Nanobody mutations against an Hpt domain-containing protein

Target, an Hpt domain-containing protein from Sphingobacteriaceae (possibly a single domain of it): MSTENEIIIDLTYLRDVASDNTEFMIEMIDIFLAQTPGYVEQLTTAVDQKDWSKMAELSHKIKPTMSFMGVESAKNTLGEIETKSRNQEDYEGIVAEFDKMKETFKMIFIKLEEKKIELIALG

Starting nanobody (VHH): AVQLQASGGGFVQPGGSLRLSCAASGFTFRYSTMGWFRQAPGKEREFVSYIGARGFSTYYEDSVKGRFTISRDNSKNTVYLQMNSLRAEDTATYYCAAASPFYLTTSEEDYDYWGQGTQVTVSS

Folding the sequences together gives this model.
């Protein structure tokens, strides 16, 4: 298996926007950690209901947050869900990709907590 | 409650300048993307410019590039739009809007809070 740590999260963009301000980076990580479970819950409801319109709109709305935080796998999955939902095709594929994304978030949350600890130590 | 209060509009001749201000309250302004949009009579509202939370990420609609400058002062919870070299086609109601800091976006549907607007009229 590839080294999943190296490709799960890329905080380069966050660091650039923050201009290396560690306090801002910590706050953005906290906002992401606080909000993402709610996004997942809303999208889960839409997927369970096979609500094509809601799946498309939620995937579109959530995707910029993943792009900002460098969560490439989630960004790609949400892009696929959005496209398939707008075309009303491959519901089974949507369910499979969404379930995989939910598992990936468990690792992402751990990595972000670790990064936050590092940033706090730097001061 | 969230409030965005735009001001600084007025009447100006072609080639003139105006500076719009938008004072914000009721949310954490330093953690927001701020945008300016405009709507001419009988037309759809269109994107003008956005600025990221730290003030470094800016973007402009092509027709205003080089003439308009967006800026923000996080200590005053205020975003600005400096408008130079104004043209008749810049006549519109200008709205400020706020979005999540994760959104660097030109799409009005991504902005959660909206001001009531300030009128800019460019006429000779």
């Amino acid at each position: 298996m590839s080294t999943e740590n190296e490709i799960i999260i890329d905080l380069t963009y966050l660091r650039d926007v923050a201009s290396d301000n560690t306090e801002f980076m910590i706050e953005m990580i906290d906002i992401f950690l606080a909000q993402t479970p709610g996004y997942v819950e809303q999208l889960t409801t839409a997927v369970d209901q096979k609500d094509w319109s809601k799946m498309a709109e939620l995937s579109h709305k959530i995707k910029p947050t993943m792009s900002f935080m460098g969560v490439e796998s989630a960004k790609n999955t949400l892009g696929e869900i959005e496209t398939k939902s707008r075309n009303q095709e491959d519901y089974e594929g949507i369910v499979a990709e969404f379930d995989k994304m939910k598992e990936t978030f468990k690792m992402i949350f751990i990595k972000l907590e670790e990064k936050k600890i590092e940033l706090i130590a730097l001061g | 409650a969230v409030q965005l209060q735009a001001s600084g509009g007025g009447f100006v001749q072609p080639g003139g300048s105006l500076r719009l201000s938008c004072a914000a309250s009721g949310f954490t302004f330093r953690y927001s993307t701020m945008g300016w949009f405009r709507q001419a009579p009988g037309k759809e509202r269109e994107f003008v410019s956005y600025i990221g939370a730290r003030g470094f990420s800016t973007y402009y609609e092509d027709s205003v590039k080089g003439r308009f400058t967006i800026s923000r002062d996080n200590s005053k919870n205020t975003v600005y739009l400096q408008m130079n070299s104004l043209r008749a086609e810049d006549t519109a109601t200008y709205y400020c809007a706020a979005a999540s800091p994760f959104y660097l976006t030109t799409s009005e549907e991504d902005y959660d809070y909206w001001g009531q607007g300030t009128q800019v009229t460019v006429s000779s």

The site lay mostly on target helices. Its hydrophobic surface included V17, F24, M28, I31, F32, P64, F68 and M69, accompanied by acidic E23 and E27, polar Q35 and Y39, and basic K61. Numbering is sequential along each chain, with no antibody scheme. All structures and changes in binding were computed, and none was measured. Each design was made by mutating the baseline, the best nanobody up to that point, and was compared with it.

The first design was P101→V in CDR3, where the proline rested against target M28. The modelled interaction got weaker, and the variant could not be placed reliably on the target. Proline restricts the backbone, so it may have held the loop in a shape that valine did not maintain.

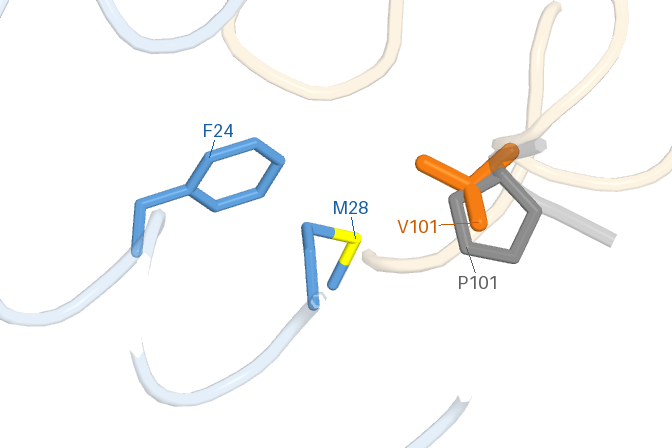
P101→V beside target F24 and M28, with the old side chain in gray, the new one in orange and target residues in blue. The close-ups each come from a single predicted structure, whose polar contacts are dashed; the discussion ignores those that don't recur across predictions.

R54→S shortened a CDR2 arginine that lay against target F24. The mutation was predicted to be neutral and was not kept. Serine still touched F24, suggesting that the arginine's length and charge added little in this setting.

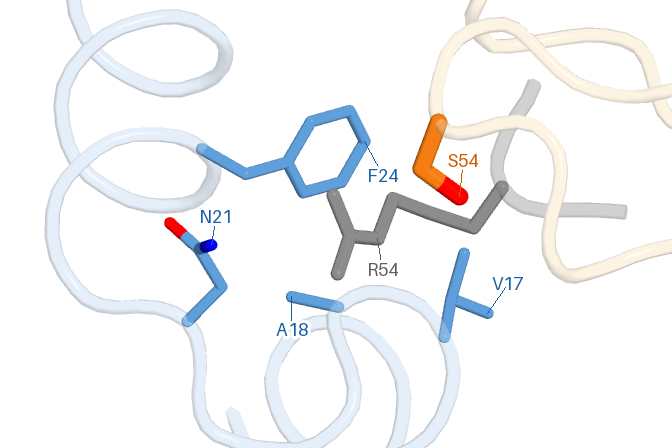
R54→S with target V17, A18, N21 and F24.

F102→G removed a CDR3 ring nestled among target M28, I31, F32, T65, F68 and M69. Predicted affinity was lower, and the binding geometry became uncertain. Glycine probably left this largely hydrophobic pocket empty while also loosening the loop.

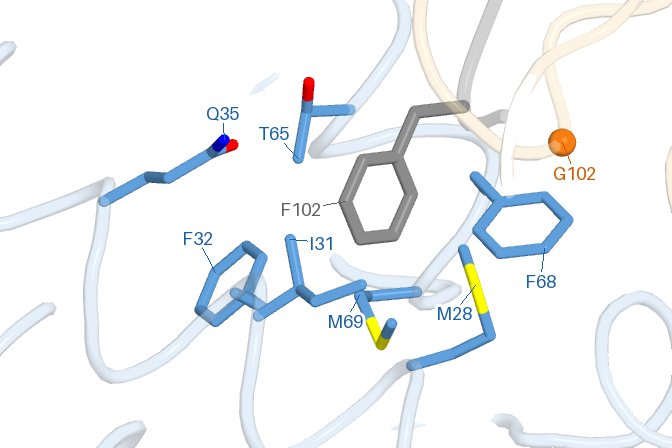
F102→G with target M28, I31, F32, T65, F68 and M69.

R30→A/Y31→R/P101→V altered CDR1 and CDR3 together. Binder R30 had formed a salt bridge with target E27, Y31 had touched and hydrogen-bonded to the same glutamate, and P101 had met target M28. The combination was predicted to be strongly deleterious and gave no dependable complex. Disturbing the E27 contacts may have compounded the loss of the proline.

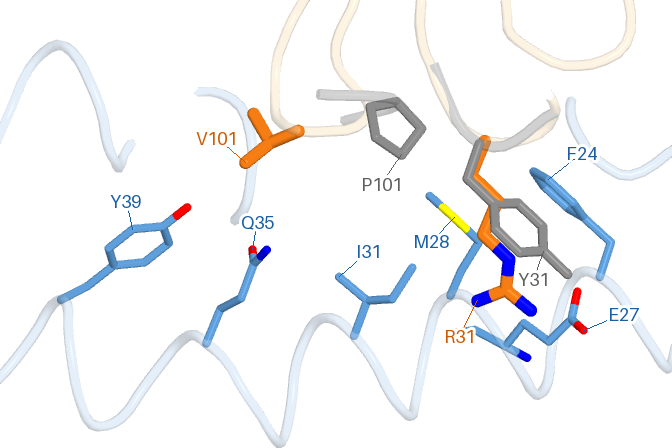
Y31→R and P101→V laid onto the baseline pose, with target F24, E27, M28, I31, Q35 and Y39.

Y31→N/A53→F/S100→D changed a residue in each CDR. The tyrosine had bonded to target E27, the alanine had touched target F24, and the serine had no consistent partner. The modelled interaction got stronger, and this design became the baseline. N31 met target I31, F53 spread across target F24, E27, M28 and I31, and D100 hydrogen-bonded to target Q35 and Y39. Binder F56 and L104 also gained contacts with target N21 and V17, respectively. Both the added hydrophobic coverage and the new hydrogen bonds could have helped, but their contributions could not be separated.

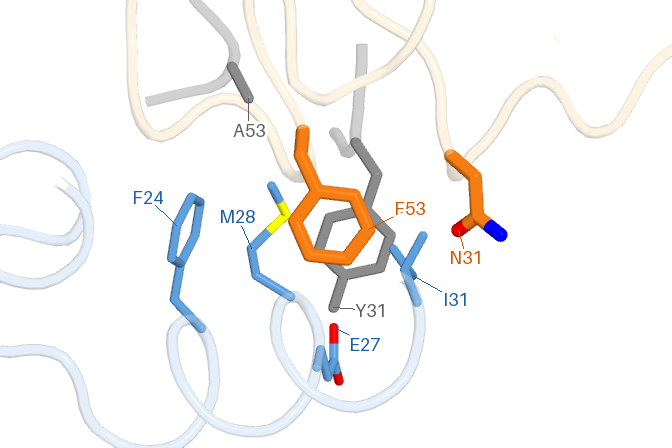
A53→F and Y31→N with target F24, E27, M28 and I31.

In the new baseline, binder R54 made salt bridges with target E23 and E27, F56 lay against target N21 and F24, and F102 occupied its pocket. R54→N/F56→S/F102→Y replaced all three. Predicted affinity was much lower, with no trustworthy placement of the nanobody. The lost charge, the lost ring and a hydroxyl pushed into nonpolar surroundings were all plausible causes.

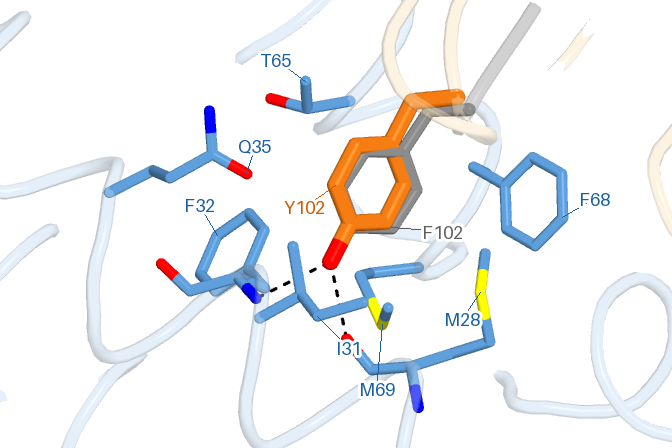
F102→Y with target M28, I31, F32, T65, F68 and M69.

N31→Y/F53→A/Y103→F restored two starting residues and removed a CDR3 hydroxyl. N31 had touched target I31, F53 had covered the patch around target F24 and M28, and Y103 had met target P64 while hydrogen-bonding to the backbone of target K61. The set was predicted to be deleterious. Y31 contacted target E27 and I31, A53 reached only F24, and F103 lay against K61 and P64 without the hydrogen bond. Reduced coverage at position 53 and the missing bond were likely costs.

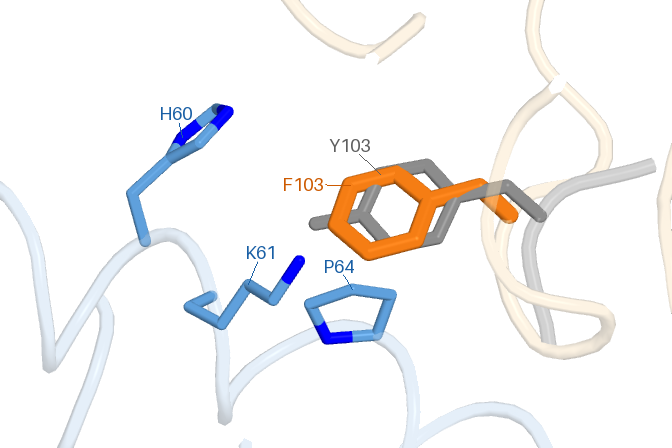
Y103→F with target H60, K61 and P64.

N31→R/F53→G/Y103→D changed the same binder positions, which faced target I31, the F24 patch, and K61 and P64, respectively. The modelled interaction got much weaker, and the new contacts could not be established. Removing aromatic rings from two loops probably sacrificed considerable buried surface.

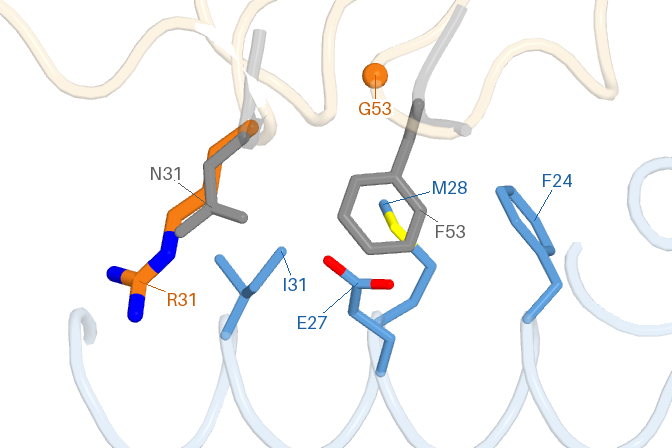
F53→G and N31→R with target F24, E27, M28 and I31.

N31→E/F53→Y/Y103→W put an acid where the asparagine met target I31 and enlarged the rings facing target F24 and P64. Predicted affinity fell sharply. Yet all three positions kept their contacts, including the hydrogen bond to the target K61 backbone. Y53 even added a hydrogen bond to target E27, W103 leaned against K61, and binder F102 reached target Q35. The contacts did not explain the loss.

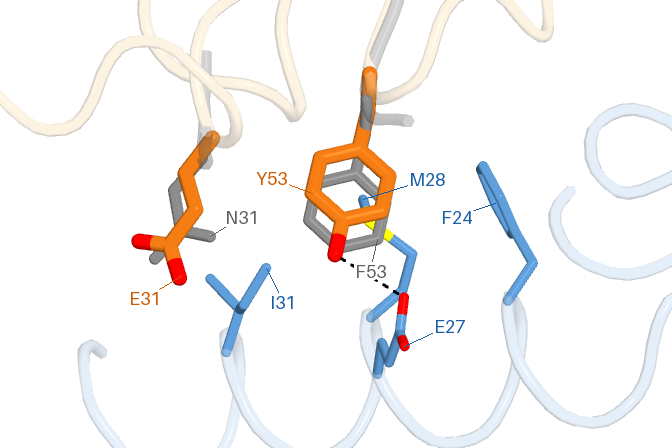
F53→Y and N31→E with target F24, E27, M28 and I31.

P101→V was tried alone on the current baseline, in which the proline still touched target M28. It was predicted to be strongly deleterious, and no convincing bound arrangement emerged. A penalty in both backgrounds supported the idea that proline shaped CDR3.

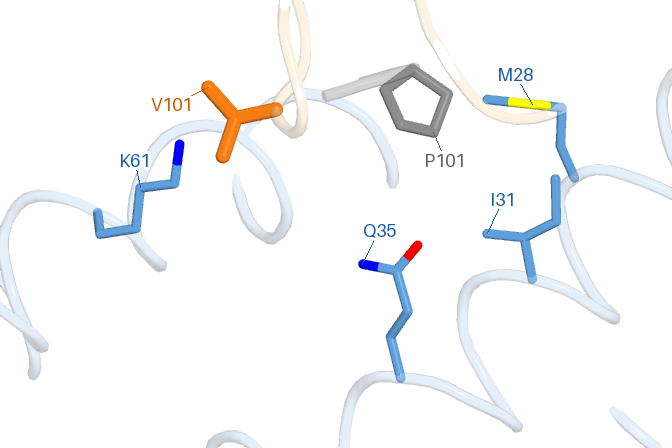
P101→V laid onto the baseline pose, with target M28, I31, Q35 and K61.

F56→M/L104→Y/D112→I replaced a CDR2 ring touching target N21 and F24, a CDR3 leucine touching target V17 and F68, and a CDR3 aspartate salt-bridged to target K61. The modelled interaction weakened greatly, leaving the nanobody's position in doubt. Isoleucine could not preserve the charge pairing, although either of the other mutations might also have spoiled the fit.

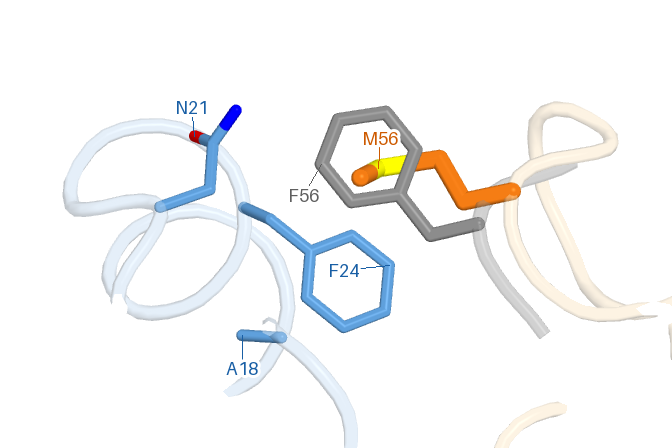
F56→M with target A18, N21 and F24.

D100→E added a methylene to the side chain that hydrogen-bonded to target Q35 and Y39. Predicted affinity was much lower, and the complex could not be modelled with confidence. Since the charge was unchanged, the likely problem was reach: glutamate may have carried the carboxylate past its partners.

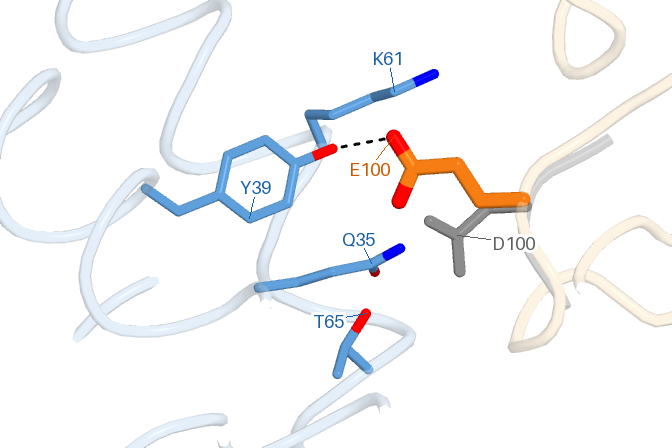
D100→E with target Q35, Y39, K61 and T65.

F53→L/R54→N/L104→F changed the ring covering target F24, E27, M28 and I31, the arginine paired with target E23 and E27, and the leucine beside target V17 and F68. The modelled interaction got weaker. L53 retained only F24 and M28, while N54 exchanged the salt bridges for contact with F24 and a hydrogen bond to the V17 backbone. F104 kept the leucine's partners, but binder F56 lost target N21 and F24. This pointed to a poorer CDR2 fit without singling out one mutation.

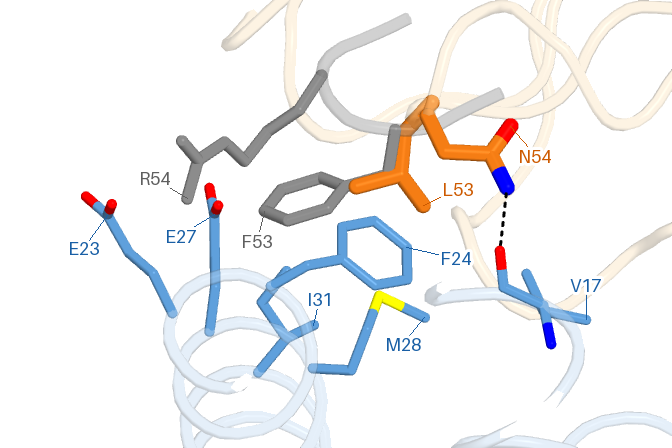
F53→L and R54→N with target V17, E23, F24, E27, M28 and I31.

F102→V substituted a small, branched side chain for the ring in the pocket around target F32, F68 and M69. The mutation was predicted to be strongly deleterious and yielded no reliable structure of the complex. Together with the glycine result, this suggested that the pocket needed phenylalanine's size and shape as well as its hydrophobicity.

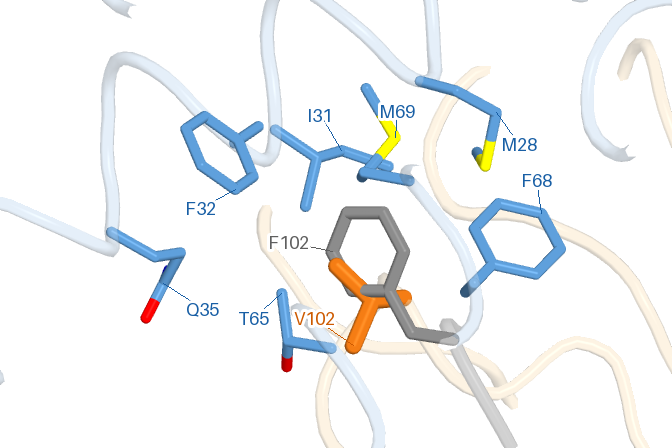
F102→V with target M28, I31, F32, T65, F68 and M69.

S57→P changed a CDR2 serine that only grazed target V17. Predicted affinity was higher, and the mutation joined the baseline. Proline settled against V17, although binder F56 lost contact with target N21. The nonpolar ring probably suited the valine better than a hydroxyl did, and it may also have steadied the loop.

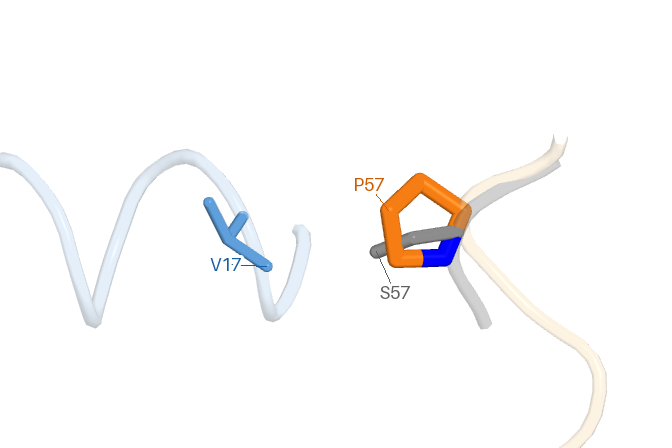
S57→P with target V17.

P57→L/P101→V/L104→M replaced the proline at target V17, the proline now touching target M28 and I31, and the leucine against target V17 and F68. The modelled interaction got far weaker, with no well-defined binding mode. P101→V was a likely contributor given its earlier results, so little could be concluded about the other two mutations.

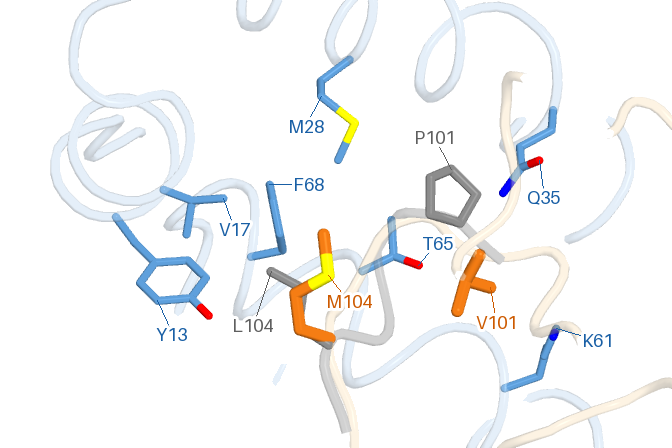
P101→V and L104→M laid onto the baseline pose, with target Y13, V17, M28, Q35, K61, T65 and F68.

Y103→L exchanged the tyrosine that lay along target K61 and P64 and hydrogen-bonded to the K61 backbone. The change was predicted to be deleterious. Leucine touched only P64, and binder P101 lost contact with target M28. The shorter side chain, which has no hydrogen-bond donor, apparently anchored CDR3 less well.

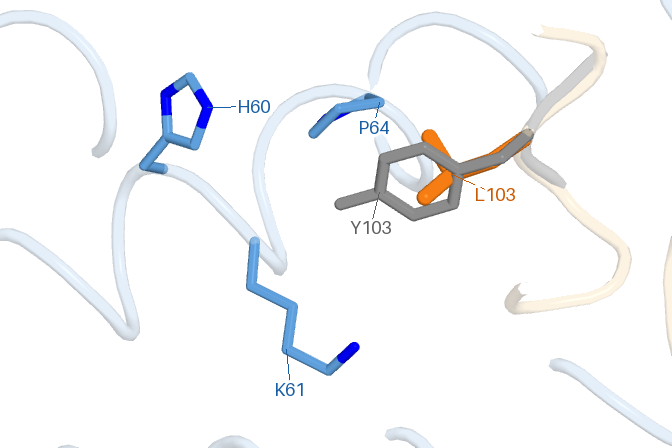
Y103→L with target H60, K61 and P64.

The best design overall carried Y31→N/A53→F/S57→P/S100→D: AVQLQASGGGFVQPGGSLRLSCAASGFTFRNSTMGWFRQAPGKEREFVSYIGFRGFPTYYEDSVKGRFTISRDNSKNTVYLQMNSLRAEDTATYYCAAADPFYLTTSEEDYDYWGQGTQVTVSS

Its predicted affinity was much higher than that of the starting nanobody, and its interface was modelled with moderate confidence.

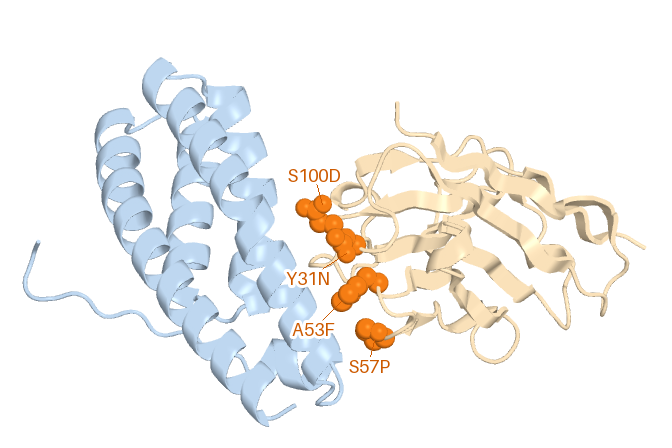
The whole final complex, with the target in pale blue, the nanobody in pale orange and side chains that differ from the start as orange spheres.

The predictions favored a binder that filled the target's hydrophobic surface and set polar groups precisely around it. Single mutations gave the clearest evidence in CDR3: a short acid at 100 for target Q35 and Y39, proline at 101 against target M28 and I31, phenylalanine at 102 in the pocket, and tyrosine at 103 for target K61 and P64. In CDR2, proline at 57 was favored beside target V17.

Support for binder N31, the F53 and F56 rings around target F24, L104 against target V17 and F68, and D112 opposite target K61 came only from combined mutations. The same was true of the salt bridges from binder R54 to target E23 and E27, and that arginine was replaceable before they formed.

The predictions argued against lengthening D100, replacing P101 with valine, shrinking F102, or trading Y103 for leucine. They also cautioned against judging by contacts alone, since N31→E/F53→Y/Y103→W added contacts while greatly lowering predicted affinity.